# Designing a minibinder for a DUF6941 family protein

The target is a DUF6941 family protein from the Azotobacter group.

Target sequence: MSRFAYSLFCDDVRHEINGKTSQIGIYQGSMYLATFPAHLPKLCIIISAVTPIENPFSELIFKAYMDVNLIFQFQLNKEQLDEAIASSPEAGDGTFRIVQTMGIVSPISFDQPCRIRLEVEADGETIECPGLRVIKAPEGMKIIG

Starting binder sequence: MRYITYNGRKFKVLSKEVERRDDVVIVEYYAEAKNEETGEIERYVFVFIFQKNGILIPIQKLN

A model of the two together, with the target as the first chain:
Amino acid sequence: MSRFAYSLFCDDVRHEINGKTSQIGIYQGSMYLATFPAHLPKLCIIISAVTPIENPFSELIFKAYMDVNLIFQFQLNKEQLDEAIASSPEAGDGTFRIVQTMGIVSPISFDQPCRIRLEVEADGETIECPGLRVIKAPEGMKIIG
Amino acid sequence: MRYITYNGRKFKVLSKEVERRDDVVIVEYYAEAKNEETGEIERYVFVFIFQKNGILIPIQKLN
């Protein structure tokens, strides 16, 4: 089983008391905006890296770009990842370990249509992660809300 | 954990708050770094939510 990464883009995240999250305003691969420039009060970018439990991460770097411009970069080294494993509740019965970061970009502005690109680097290897297209809404599209 | 690297800079951890629940451990690392270009102190909380099969890390700017 190989390593992989996935993403979720949404307007807001609420943390529930039982350790779950509620994601509000999830984007399905594209964000449609009526006009540019456009401004949003917040965009939540959740990036997940997954590895088999027998092959733990030694280093993780999460990167988010607006086209070529860096939005944020979050890095965990081996010591920090090992400390996190030691801090976890008793080991579960799963076959995978997941490390997720949530970058909260508040506010975020889009001068023109663009692509938010995500990169995950695990132990020196780049893993592709789906991004978000930010595009002008077609004529006649209604934004429900 | 004494430092957290974010946006290419090392944020010094000033305090740590821990909350333990049935199947989740939540550790909040309050950290700061000086922005050398502006001279301002940037402050973040890095929240580590430890679960049975993974970690969720919300990152929130405090200022």

All structures and binding effects here are computed predictions, not experimental findings.

## Mutant 1

Q: What does changing the binder's proline 58 to isoleucine do to affinity?

A: Raises it, as modelled, and this mutant becomes the parent. Both residues, in strand 5, rest against the target's His15 and Met102. Isoleucine probably better suits a strand that pairs with the target's backbone.

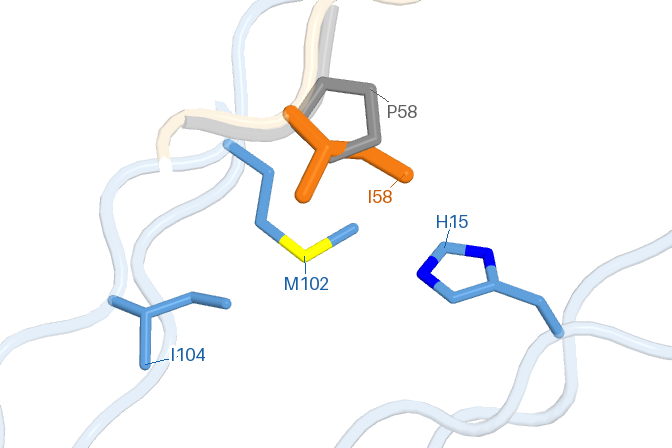
Proline 58 (gray) to isoleucine (orange), with target His15, Met102 and Ile104 (blue). Dashes in these pictures mark polar contacts in a single prediction; the text follows the consensus of the predictions, so the two can differ.

## Mutant 2

Q: Do glutamine 51 to valine and isoleucine 59 to aspartate favour binding or disfavour it?

A: They are predicted to disfavour it. In strand 4, position 51 loses a backbone hydrogen bond to target Ser88. In strand 5, Asp59 bonds to target Gly103 but gives up packing against Phe74. Losing that hydrophobic contact may matter, though neither edit is tested alone.

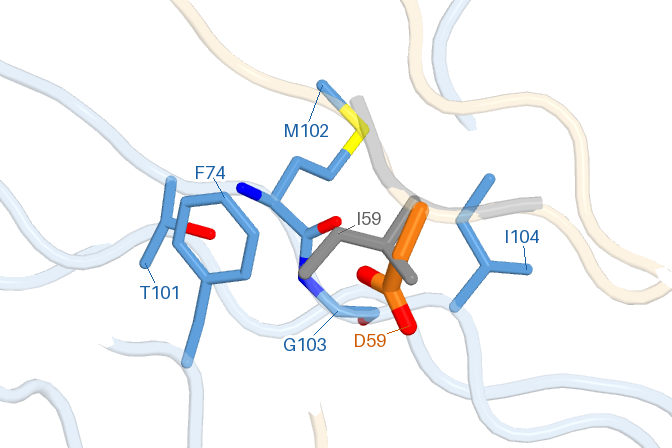
Isoleucine 59 to aspartate, with target Phe74, Met102 and Gly103.

## Mutant 3

Q: How would you describe the impact of asparagine 7 to histidine with isoleucine 57 to serine?

A: Strongly negative, by prediction. The binder can no longer be placed reliably. In the parent, loop residue Asn7 hydrogen-bonds to target Gln73, and Ile57 in strand 5 meets target Phe74. Small, polar serine may cover that ring poorly, but either edit could be responsible.

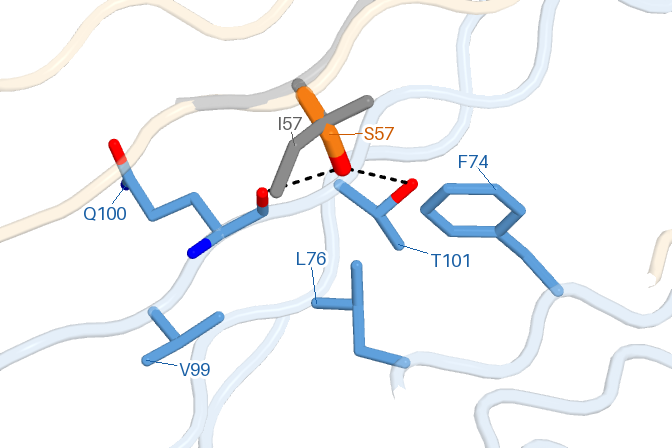
Isoleucine 57 to serine, with target Phe74, Leu76 and Val99.

## Mutant 4

Q: Do tyrosine 6 to tryptophan and asparagine 53 to aspartate improve recognition of the target?

A: No, predicted recognition worsens. Trp6 in strand 1 still lies against target Phe72, Gln73 and Phe74, and loop residue Asp53 keeps its backbone bond to target Ile98. Elsewhere, binder Ile58 loses contact with target Met102, perhaps because the bulkier ring shifts the fit.

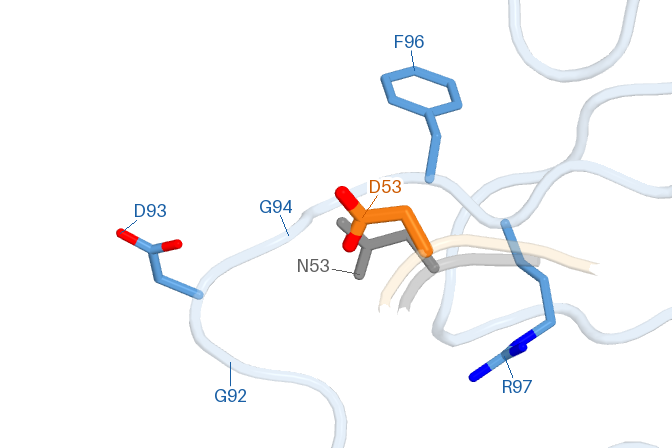
Asparagine 53 to aspartate, with target Asp93 and Arg97.

## Mutant 5

Q: Would aspartate 23 to glutamate and valine 25 to alanine strengthen the binder's grip?

A: No, computed binding stays roughly where it was. Loop position 23 only grazes target Pro89 either way. Alanine loosens strand 3's contact with that proline, apparently at little cost.

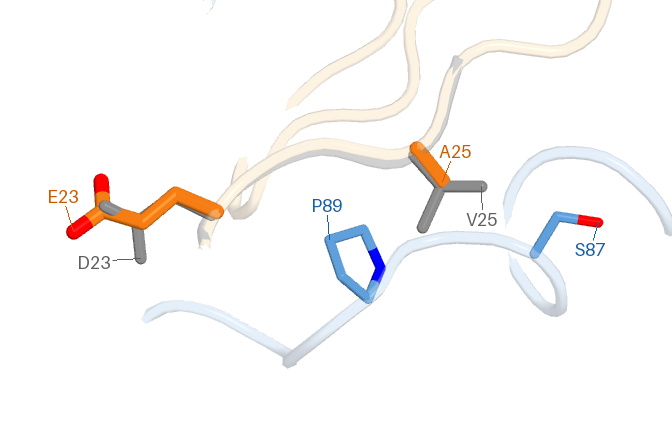
Aspartate 23 to glutamate and valine 25 to alanine, with target Ser87 and Pro89.

## Mutant 6

Q: What's the verdict on tyrosine 6 to aspartate with lysine 52 to glycine?

A: Unfavourable: much weaker predicted binding, with no dependable model of the complex. The edits remove both the ring that meets target Phe72 and Phe74 and the loop lysine that forms a salt bridge with target Glu90. Either loss could contribute.

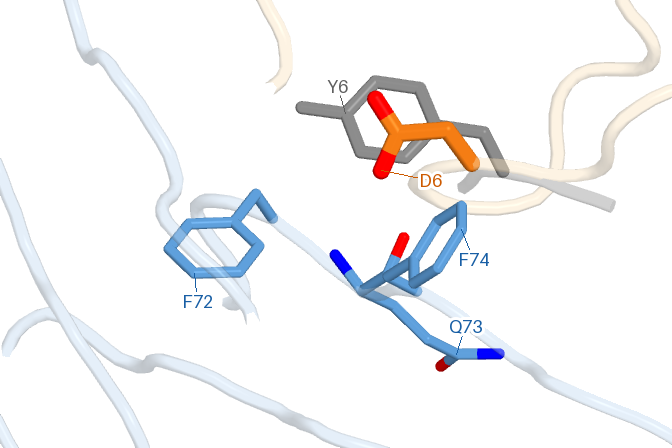
Tyrosine 6 to aspartate, with target Phe72, Gln73 and Phe74.

## Mutant 7

Q: What do glutamine 51 to aspartate and isoleucine 58 to proline do to affinity?

A: They lower predicted affinity sharply, leaving the binder's placement uncertain. Proline undoes the earlier gain beside target His15 and Met102. Yet the starting binder forms a modelled interface with Pro58, so the new charge at position 51, near target Ser88, probably hurts too.

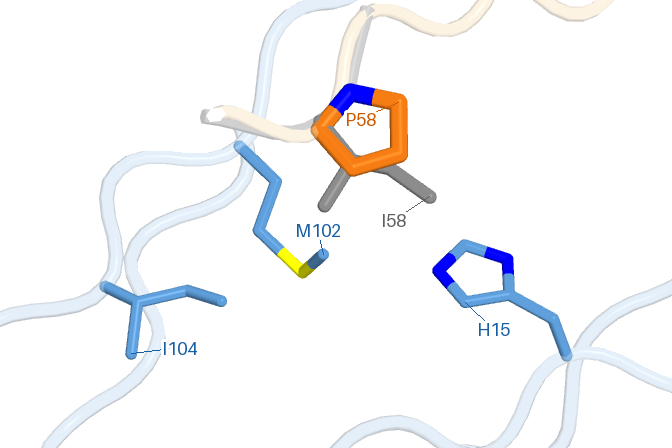
Isoleucine 58 to proline, with target His15, Met102 and Ile104.

## Mutant 8

Q: Do asparagine 53 to arginine and isoleucine 58 to threonine favour binding or disfavour it?

A: Disfavour it, in the model. Both positions keep their contacts, though binder Gln51 loses its bond to target Ser88. Threonine may be too polar a partner for target Met102, but arginine's share cannot be separated.

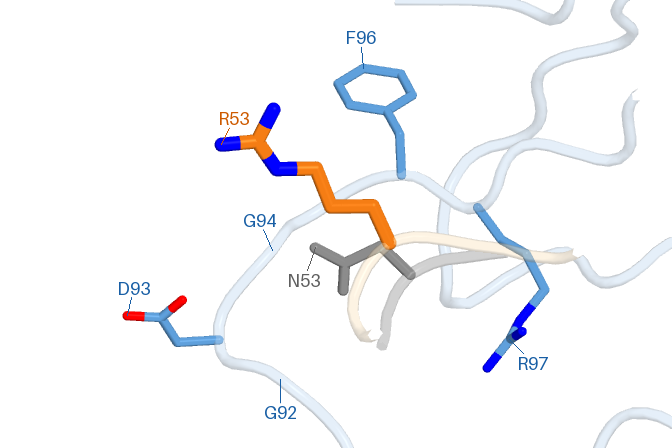
Asparagine 53 to arginine, with target Asp93 and Arg97.

## Mutant 9

Q: How would you describe the impact of leucine 56 to threonine?

A: Positive, by prediction, making this the new parent. Leucine in strand 5 simply leans on target Gln100, whereas threonine also hydrogen-bonds to it and touches Met102. A hydroxyl facing an amide, on a residue well suited to strands, plausibly explains the gain.

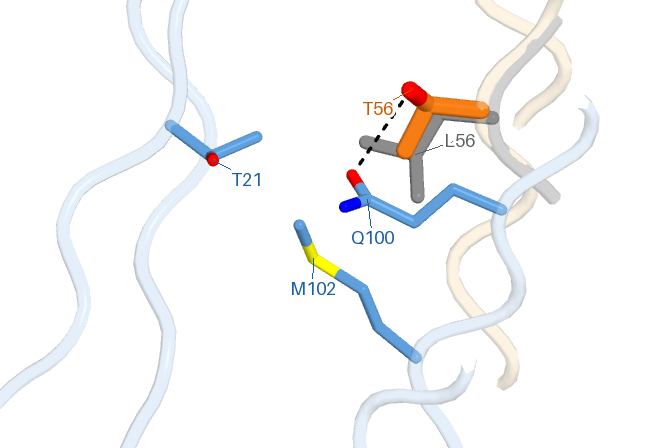
Leucine 56 to threonine, with target Thr21, Gln100 and Met102.

## Mutant 10

Q: Does threonine 5 to glutamate improve recognition of the target?

A: No, modelled recognition is essentially unaffected. The longer side chain in strand 1 makes fuller contact with target Gln75, but that seems to add little.

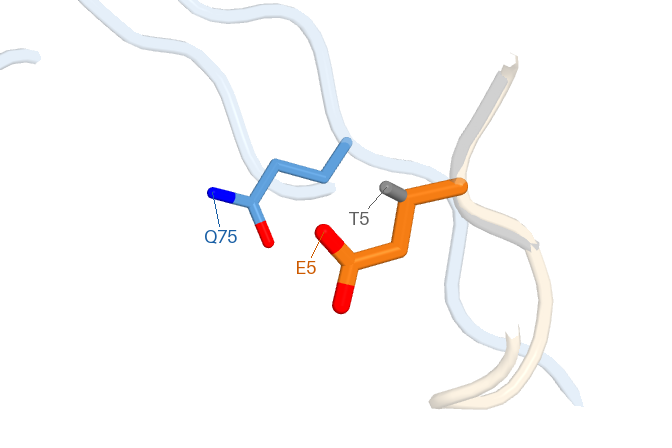
Threonine 5 to glutamate, with target Gln75.

## Mutant 11

Q: Would glutamine 51 to arginine strengthen the grip?

A: No, binding is expected to stay about level. Arginine keeps the backbone bond to target Ser88 and adds a hydrogen bond to the backbone of Gly19, which may merely replace one to water.

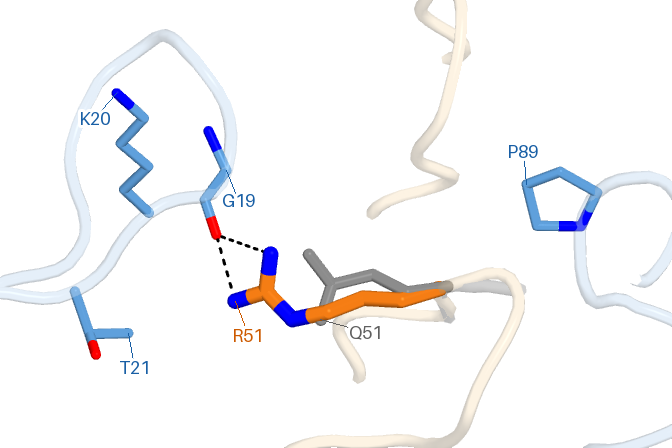
Glutamine 51 to arginine, with target Gly19 and Pro89.

## Mutant 12

Q: What's the verdict on asparagine 53 to aspartate alone?

A: Indifferent: no real predicted change. The backbone bond to target Ile98 persists despite the like charge of nearby target Asp93. This points to tryptophan as the liability in mutant 4, although the parent has since changed.

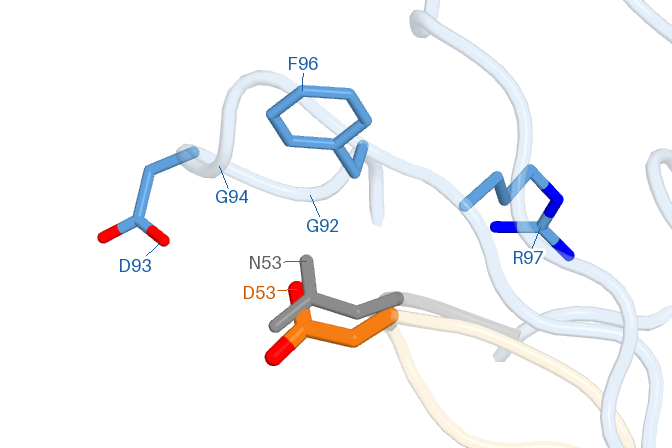
Asparagine 53 to aspartate, with target Gly92, Asp93 and Gly94.

## Mutant 13

Q: What does lysine 52 to arginine do to affinity?

A: Nothing meaningful; computed affinity holds steady. Both residues are long and positively charged, and both sit against target Gly92.

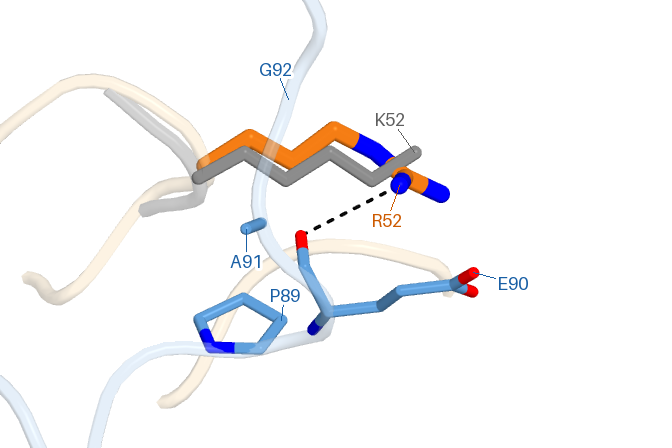
Lysine 52 to arginine, with target Glu90 and Gly92.

## Mutant 14

Q: Does tyrosine 3 to glutamate favour binding or disfavour it?

A: Neither, the prediction suggests. This strand 1 position bonds to target Gln80 through its backbone, which probably explains why the side chain matters little.

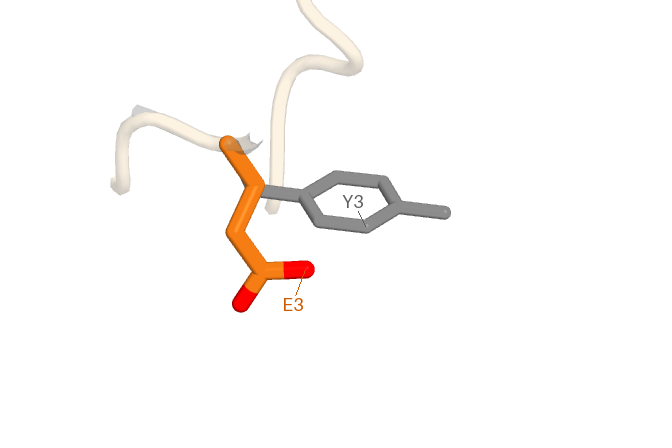
Tyrosine 3 to glutamate, with no target residue near enough to draw.

## Mutant 15

Q: How would you describe the impact of tyrosine 6 to phenylalanine with isoleucine 57 to valine?

A: Positive, as modelled, and it replaces mutant 9 as the parent. Both trimmed side chains still meet target Phe74, and Val57 adds a backbone hydrogen bond to target Thr101. Farther away, binder Lys52 gains a salt bridge with target Asp93. Slightly smaller hydrophobic residues may let the strands settle better, though neither edit can be credited alone.

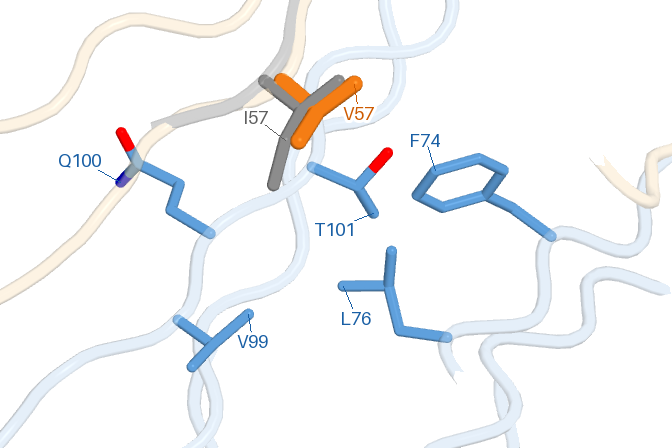
Isoleucine 57 to valine, with target Phe74, Gln100 and Thr101.

## Mutant 16

Q: Do phenylalanine 50 to isoleucine and isoleucine 55 to leucine improve recognition?

A: Yes, predicted recognition improves, and both edits are kept. Ile50 in strand 4 retains contact with Ala84 and Ser87 on the target's helix and also reaches Ser88. Leu55 in strand 5 still touches target Ala84 and Val99. The pair may fit this surface more snugly, but their individual roles are unresolved.

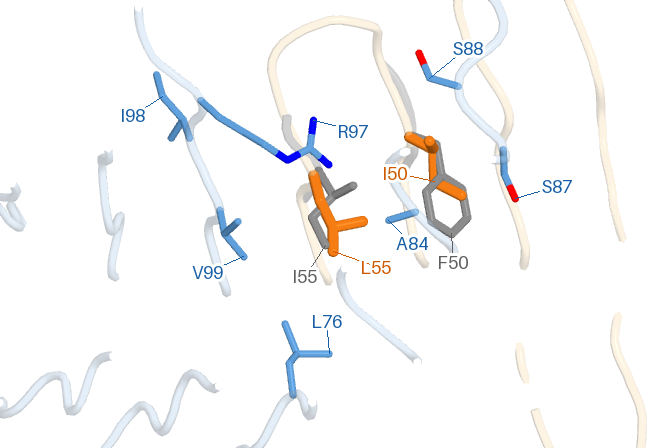
Phenylalanine 50 to isoleucine and isoleucine 55 to leucine, with target Ala84, Ser88 and Val99.

## What the target wants

Mutant 16 is the best design, predicted to bind far better than the start. It carries Phe6, Ile50, Leu55, Thr56, Val57 and Ile58.

Final sequence: MRYITFNGRKFKVLSKEVERRDDVVIVEYYAEAKNEETGEIERYVFVFIIQKNGLTVIIQKLN

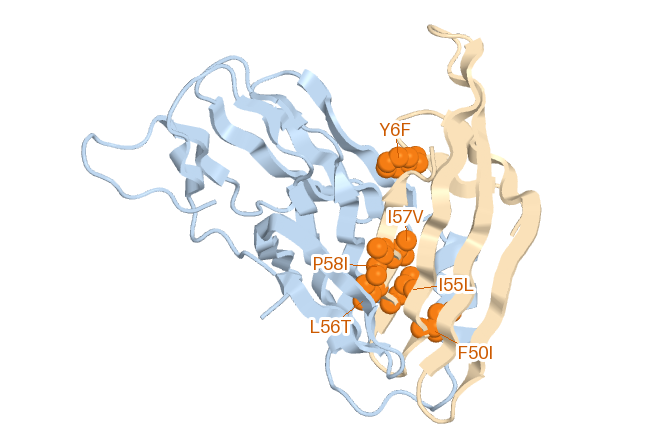
The final complex, with the target pale blue, the binder pale orange and the changed side chains as orange spheres.

The predictions favour a binder strand, positions 55 to 59, that pairs its backbone with target Ile98 through Ile104. They prefer threonine at 56, facing target Gln100, and isoleucine over proline at 58. Around target Phe74, they favour hydrophobic binder residues: Phe6, Val57 and Ile59. Beside the target's helix, they favour the aliphatic pair Ile50 and Leu55.

Mutants with aspartate at binder positions 6, 51 or 59, tryptophan at 6, serine at 57 or threonine at 58 fare worse, so these look best avoided, although each comes with a second edit. The substitutions at 3, 5, 23 and 25, and arginine at 51 or 52, offer no predicted benefit.